# Designing a minibinder against a four helix bundle protein

The target was a four helix bundle protein from Candidatus Peregrinibacteria.

Target sequence: MITTSSTPTHTTGTAQKGDRTAQRNLAERTSKFAYNVRTFVRRTPKTLASMGDCRRLARSSGEIGSSYLQADIAPSREAFLFHITDCCREARQTGHWLHLLSGDLDEKGEQMHAKLVQEAGELEKIFGAILYKVRSKKKED

Starting binder: SSESSEDSSAELALAERLFDAYVDALRRAPKSEQPAITDEFEKIAEGFSILRLMLIAYAVLNN

The predicted pose of the binder on its target:
Amino acid sequence: MITTSSTPTHTTGTAQKGDRTAQRNLAERTSKFAYNVRTFVRRTPKTLASMGDCRRLARSSGEIGSSYLQADIAPSREAFLFHITDCCREARQTGHWLHLLSGDLDEKGEQMHAKLVQEAGELEKIFGAILYKVRSKKKED
Amino acid sequence: SSESSEDSSAELALAERLFDAYVDALRRAPKSEQPAITDEFEKIAEGFSILRLMLIAYAVLNN
Repeated sequence: MITTSSTPTHTTGTAQKGDRTAQRNLAERTSKFAYNVRTFVRRTPKTLASMGDCRRLARSSGEIGSSYLQADIAPSREAFLFHITDCCREARQTGHWLHLLSGDLDEKGEQMHAKLVQEAGELEKIFGAILYKVRSKKKED
Repeated sequence: SSESSEDSSAELALAERLFDAYVDALRRAPKSEQPAITDEFEKIAEGFSILRLMLIAYAVLNN
């Protein structure tokens, strides 16, 4: 279903149409989030404590989009739901690693960190709301 | 920054309203019409990943 589209590289025009289109496309949104995390990690001073947290942050932020792409090619609906649940879990983990990396940032680093914390929370909220909303409608029926 | 958060929250709220409308439409319609309703909402969900995921998750949870 999702992968039957031979999606050409139409992404070059999407940003011109506005932020609403980009926010509605979770594949692009999660990929951009992971990219922005990596930019932040490159700027973050590395100490014994922060090096491990940065590695885990980079990994978890990338897993959000990776799990979304796995849902896109899932061989069953059950696998689809598993991967969406994983997106939610990895977004929550990403917020955790970001929380541990507050402090010792310059002004630009603090701005990047604040935006990343907000976006991790929004992604967790989006994936969690999808599962919760659908589950509550099933139960009522 | 709060404007960015409001835009994201607005998109989720819209998806939730559309999903509620979908479920209500299914429940009110005879079974013979339900595939057409689902097709209509799948078209609405094109380019709207949040709604599309809700439709897919609902189908899996309800068989």

All structures and binding outcomes described here were computed, and none was measured.

1. The first candidate changed the binder's L to A at position 12, S to A at position 49 and R to Y at position 52. L12 had rested against target K125 and A129, S49 had hydrogen bonded to the backbone of target R24 and L26, and both S49 and R52 had bonded to target Y68. The candidate ranked far worse than the start. It had no reliable pose, but alanine lacks serine's hydroxyl, so lost hydrogen bonds were one plausible cause.

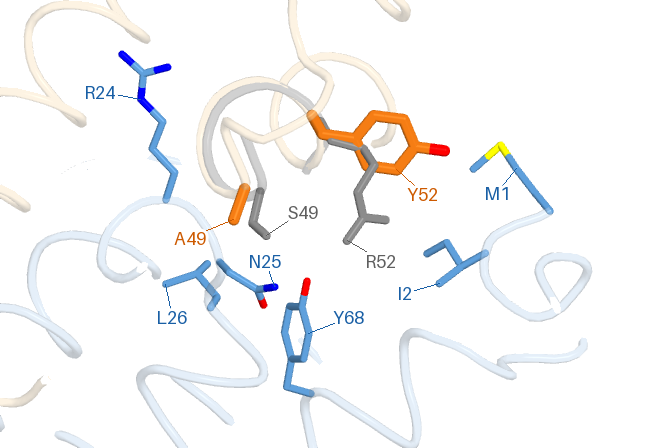
S to A at position 49 and R to Y at position 52, overlaid on the earlier pose near target R24, L26 and Y68, with old side chains gray, new ones orange and target residues blue. In every panel, a dashed line is a polar contact in that particular model; the description keeps to bonds found in a majority of the models.

2. Next came D to V at position 20 and F to D at position 48. Binder D20 had formed salt bridges with target K133 and K137, while F48 had leaned on target R24. The pair was predicted to destabilize the complex. The binder could not be placed with confidence, though valine, being uncharged, could not have kept those salt bridges.

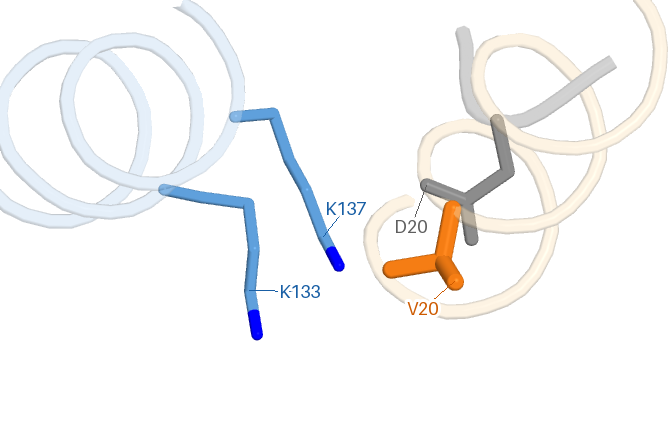
D to V at position 20, beside target K133 and K137.

3. S to T at position 4 was paired with M to I at position 54. Binder S4 had only grazed the target, whereas M54 had nestled against target I130, K133 and V134. This ranked worse, and its pose was uncertain. Isoleucine branches close to the backbone and may have fitted poorly where flexible methionine lay.

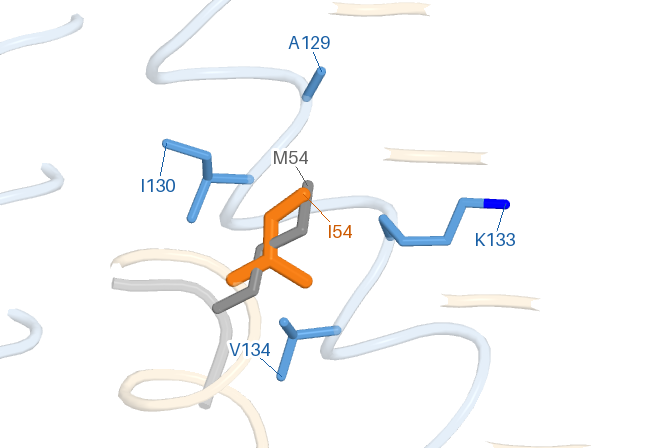
M to I at position 54, with target I130, K133 and V134.

4. This candidate combined D to L at position 7, D to N at position 20 and F to D at position 48. Binder D7 had no steady partner, D20 had paired with target K133 and K137, and F48 had touched target R24. The mutations were expected to hurt badly, and no dependable pose emerged. Asparagine keeps aspartate's size without its charge, which hinted that the charge mattered, although both candidates lacking D20 had also lost F48.

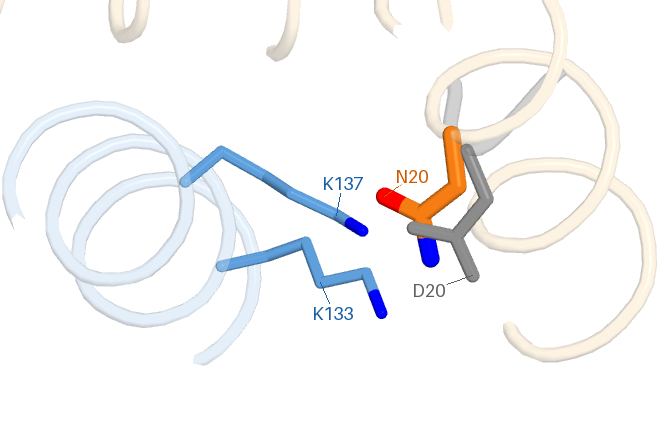
D to N at position 20, overlaid on the earlier pose near target K133 and K137.

5. The mutations were D to E at position 7, F to Q at position 48 and S to F at position 49. Binder D7 had no regular contact, but F48 and S49 had both engaged target R24, with S49 also reaching target L26 and Y68. The result ranked worse, leaving the start as the best design so far. No trustworthy pose was found; a phenyl ring probably could not fit serine's small polar site.

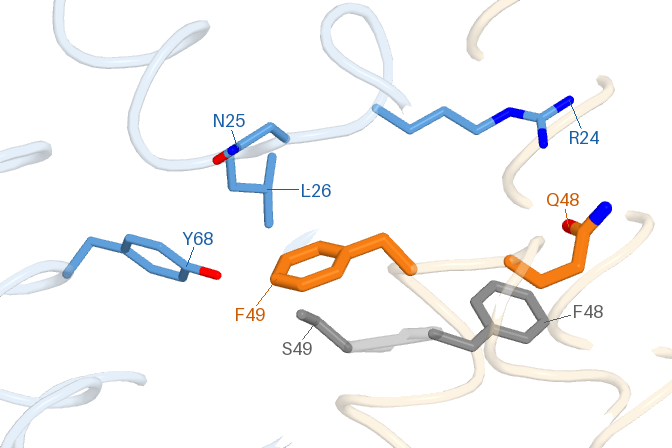
S to F at position 49 and F to Q at position 48, with target R24, L26 and Y68.

6. S to N at position 1, S to D at position 9 and A to L at position 57 came together. Binder S1 had no steady contact, S9 had brushed target E122 and K125, and A57, in the third helix, had touched target V134. This candidate ranked better and became the best design so far. L57 reached target F80, I130, L131 and V134, while D9 made a salt bridge with target K125 despite the like charge of nearby E122. Fuller hydrophobic packing, the new charge pair or both may have outweighed binder L61's lost contacts with target L81 and V134.

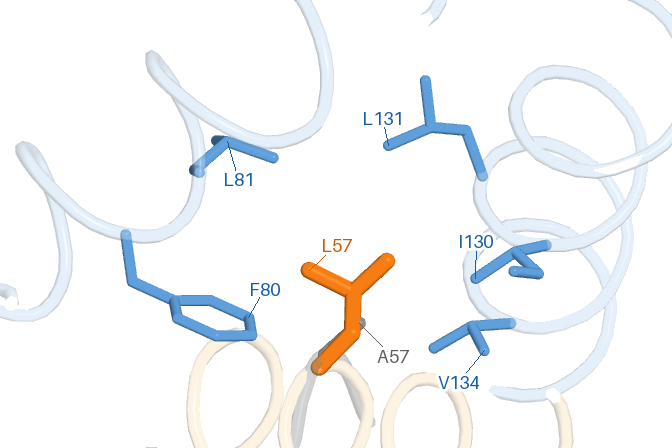
A to L at position 57, among target F80, I130, L131 and V134.

7. The updated binder received S to T at position 49 and L to V at position 57. S49 had hydrogen bonded to target R24, L26 and Y68, and L57 had filled the patch around target L131. The changes were predicted to destabilize the complex. T49 kept a hydrogen bond only to target R24, and V57 gained target L81 but lost I130 and L131. Fewer polar bonds and a shorter reach could each have contributed.

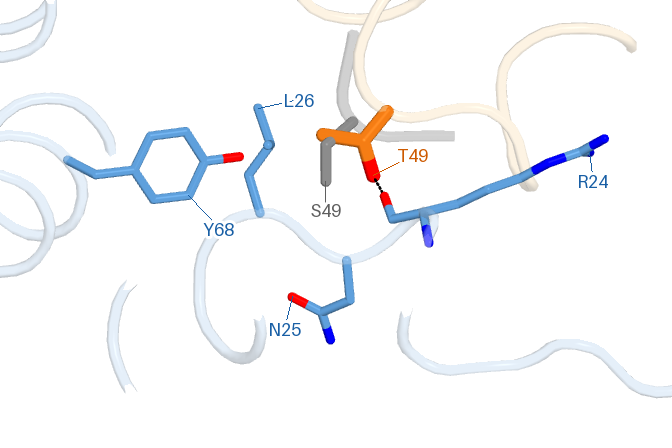
S to T at position 49, near target R24, N25, L26 and Y68.

8. In the first helix, S to L at position 5 joined E to R at position 11. S5 had hydrogen bonded to target Q118 and E122, and E11 had formed a salt bridge with target R24. These mutations were expected to hurt. L5 merely rested on target E122, and R11 put a positive charge beside target R24, so repulsion probably compounded the lost bonds.

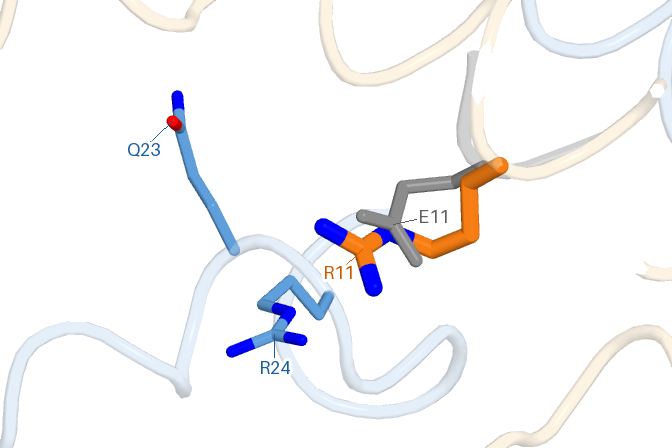
E to R at position 11, beside target Q23 and R24.

9. This candidate carried G to Y at position 47, I to M at position 50 and V to E at position 60. G47 had skimmed target R24, I50 had met target I126 and I130, and V60 had met target R77 and F80. It ranked about the same and was not kept. Y47 stayed marginal, M50 retained both partners, and E60 still touched target R77. The interface apparently tolerated these swaps, though opposing effects could have cancelled.

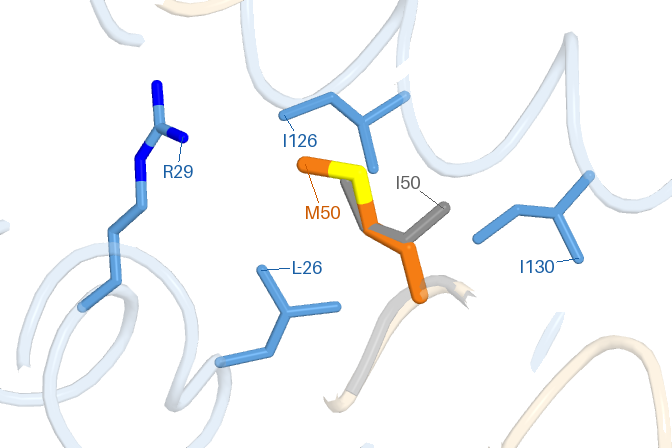
I to M at position 50, with target I126 and I130.

10. D to Q at position 20 was tried with Y to V at position 58. Binder D20 had bridged target K133 and K137, and Y58 had lain against target V134 and K137. The candidate ranked far worse and gave no credible pose. Removing a charge and a broad ring together may have loosened the hold around target K137.

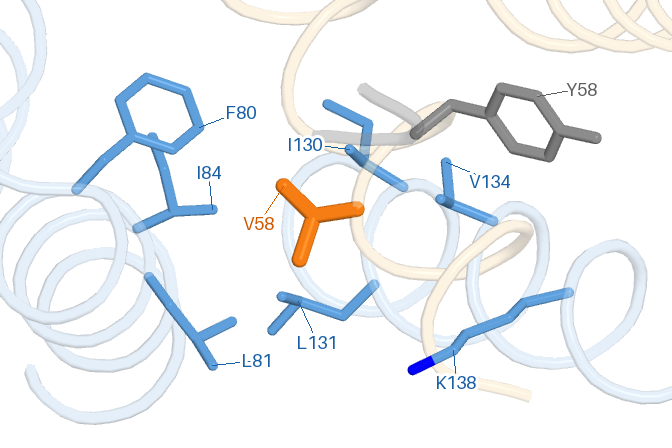
Y to V at position 58, overlaid on the earlier pose with target residues including V134 and K138.

11. Next were E to Q at position 11 and A to E at position 25. E11 had lain along target R24 and formed a salt bridge with it; A25 had no lasting target contact. The pair was predicted to stabilize the complex and was carried forward. Q11 still touched target R24 without the salt bridge, and E25 found no partner. Binder L12 gained target I126, while L57 lost target I130. These contacts did not clearly explain the improvement.

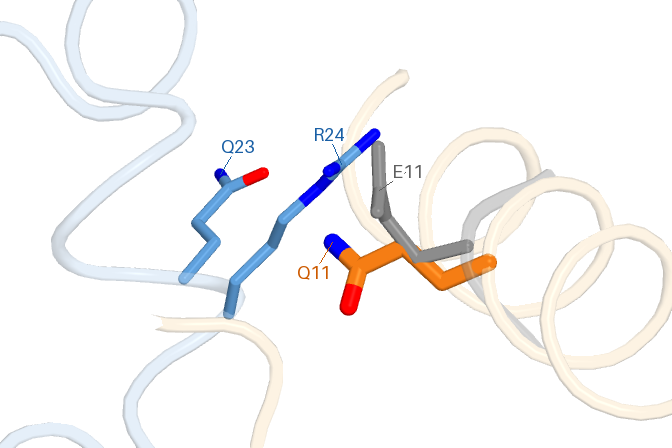
E to Q at position 11, beside target Q23 and R24.

12. S to D at position 2, D to S at position 7 and F to H at position 48 followed. S2 had hydrogen bonded to target Q118, D7 had grazed target R20 and Q23, and F48 had rested on target R24. The set was expected to hurt substantially. D2 lost its partner, H48 hardly reached target R24, and binder S49 lost its bond to target Y68. Phenylalanine may therefore have helped position the neighboring serine.

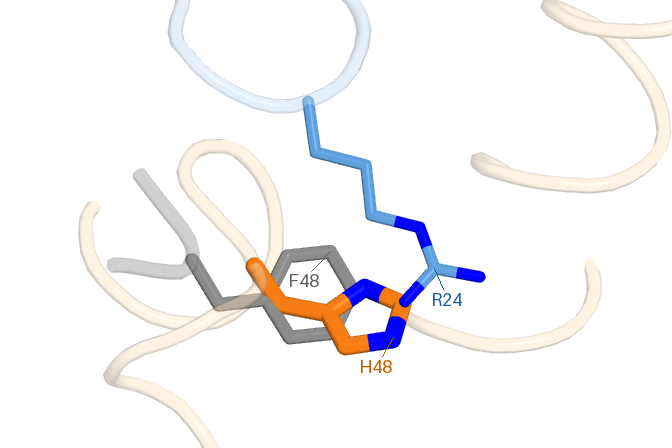
F to H at position 48, next to target R24.

13. F to Y at position 41 and A to P at position 59 altered the binder's second and third helices, at sites without steady target contacts. The candidate ranked far worse. With no reliable pose, contacts offered no explanation. An added hydroxyl or a helical proline might have disturbed the binder's own fold, but their effects could not be separated.

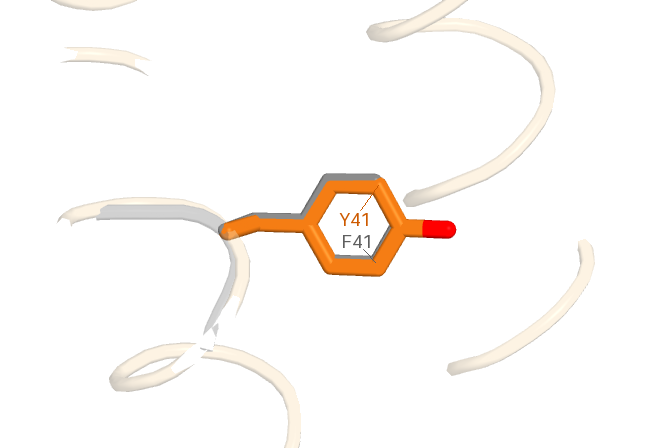
F to Y at position 41, overlaid on the earlier pose, with no target residue close enough to draw.

14. N to Q at position 1 accompanied L to E at position 61. N1 had only brushed target Q118, whereas L61 had sat against target R135 and K138. This was predicted to destabilize the complex. E61 formed a salt bridge with target R77, but binder Y58 lost target V134 and K137. The new pairing may have drawn the helix end away from useful packing.

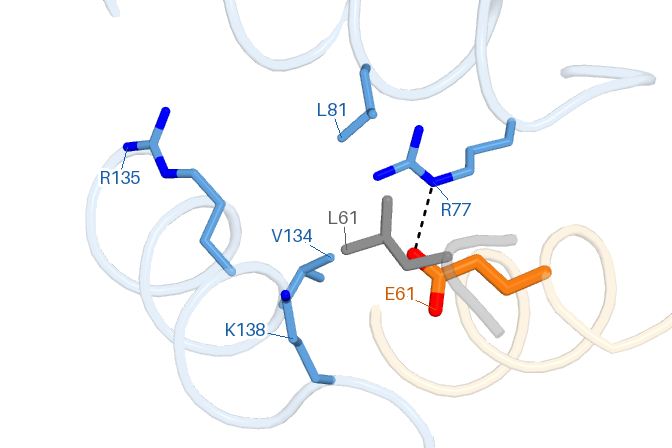
L to E at position 61, with target R77, R135 and K138.

15. The next candidate had S to R at position 8 and L to W at position 57. S8 had hydrogen bonded to target R29 and E122, and L57 had fitted among target F80, L131 and V134. It ranked far worse and could not be confidently placed. Both replacements were much larger, so crowding was a likely cause, perhaps with repulsion between binder R8 and target R29.

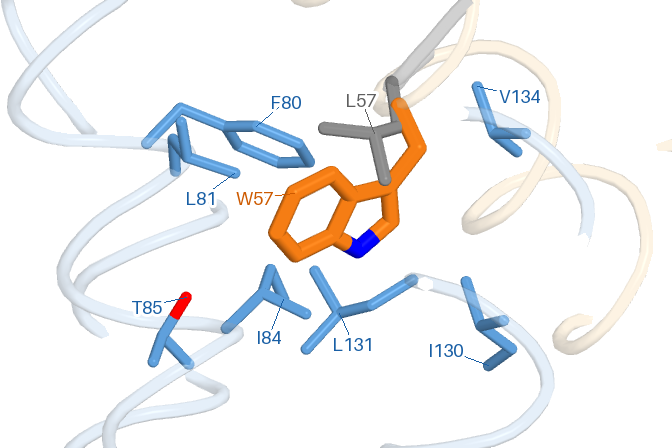
L to W at position 57, overlaid on the earlier pose among target F80, L131 and V134.

16. E to R at position 40 was combined with A to P at position 59; neither old residue had a steady target contact. The combination was expected to help and became the best design so far. R40 stayed off the interface, while P59 met target R77. Binder L53 gained target F80, and L57 and V60 gained target L81, although some nearby contacts were lost. Proline may have reshaped the helix end. Its presence here suggested that Y41 was the trouble in candidate 13, unless R40 compensated for it.

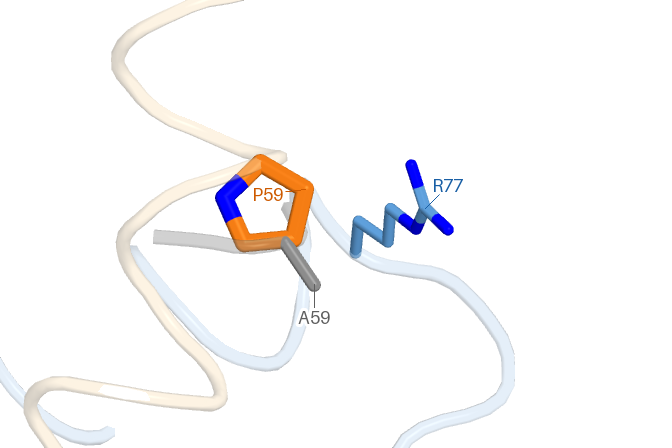
A to P at position 59, beside target R77.

17. D to G at position 20 came with L to M at position 53. D20 had paired with target K133 and K137, and L53 had sat among target Y68, F80, I84, F127 and I130. The candidate ranked far worse. M53 kept all those neighbors and added target L26, whereas G20 scarcely reached target K137. Lost salt bridges and glycine's weak preference for helices seemed the likelier causes.

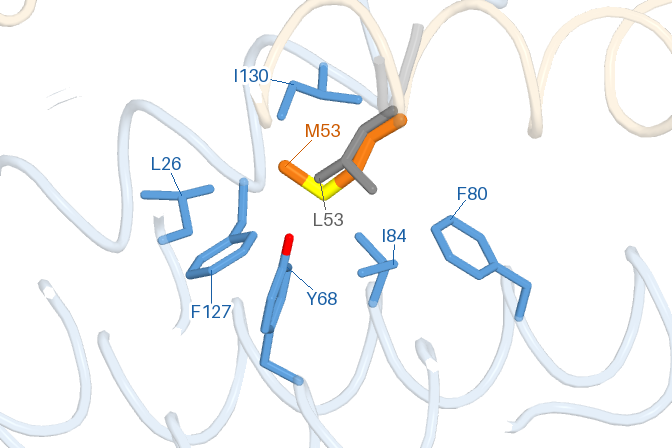
L to M at position 53, among target Y68, F80, I84, F127 and I130.

18. Here the mutations were L to W at position 12 and I to Y at position 56. L12 had contacted target K125, I126 and A129, and I56 had contacted target F80. They were predicted to destabilize the complex greatly. No convincing pose resulted, but the large rings may have overfilled spaces suited to aliphatic side chains.

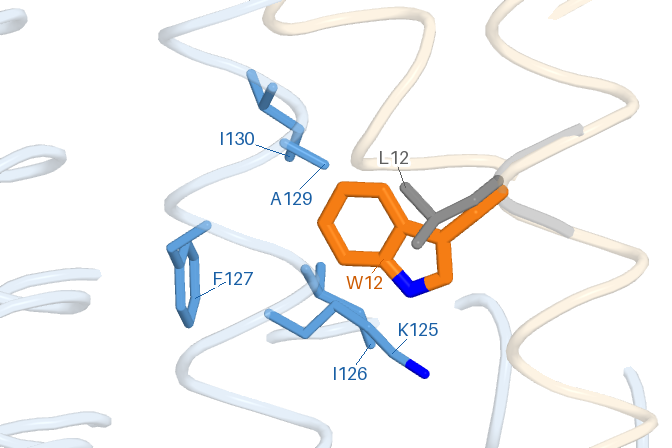
L to W at position 12, overlaid on the earlier pose near target K125, I126 and A129.

19. S to T at position 8 was paired with S to T at position 49. S8 had hydrogen bonded to target R29 and E122, and S49 to target R24, L26 and Y68. This ranked far worse. T8 lost its bond to target R29, T49 lost all its hydrogen bonds to the target, and binder Q11 and F48 came off target R24. As in candidate 7, an extra methyl group apparently upset a close polar fit.

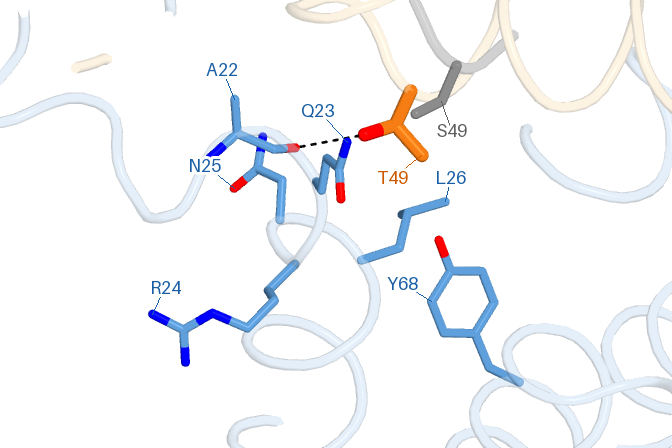
S to T at position 49, with target R24, N25, L26 and Y68.

Candidate 16 was the overall best and ranked far better than the start. It carried N1, D9 and L57 from candidate 6, Q11 and E25 from candidate 11, and its own R40 and P59.

Final binder: NSESSEDSDAQLALAERLFDAYVDELRRAPKSEQPAITDRFEKIAEGFSILRLMLILYPVLNN

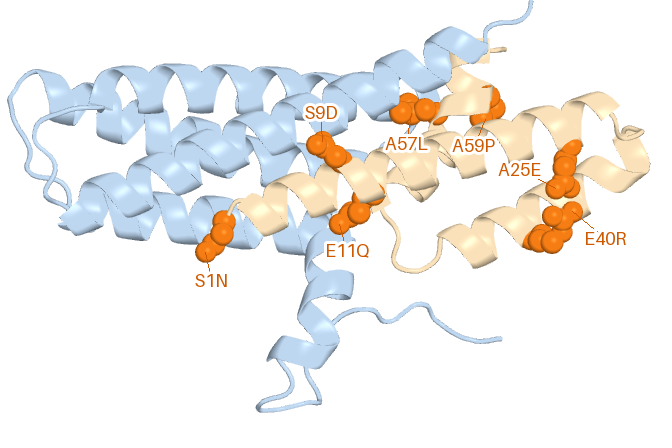
The whole final complex, with the target pale blue, the binder pale orange and side chains that differ from the start as orange spheres.

Because mutations always came in groups, the preferences at single positions remained inferences. The predictions favored a hydrophobic third helix, with binder I50, L53, M54, I56 and L57 covering the target surface around F80, I130 and V134. Leucine looked the best size at position 57, while position 50 appeared to accept methionine. Around that core, they favored serines at binder positions 8 and 49 for hydrogen bonding, phenylalanine at 48 against target R24, leucine at 12 against target A129, and aspartate at 20 for target K133 and K137. Aspartate at 9 and glutamine at 11 also fitted.

The predictions argued against replacing either serine, even with threonine, removing the charge at binder position 20, or setting a positive charge at 11 beside target R24. They also disfavored glutamate at binder position 61 and bulky aromatic rings at 12, 56 and 57.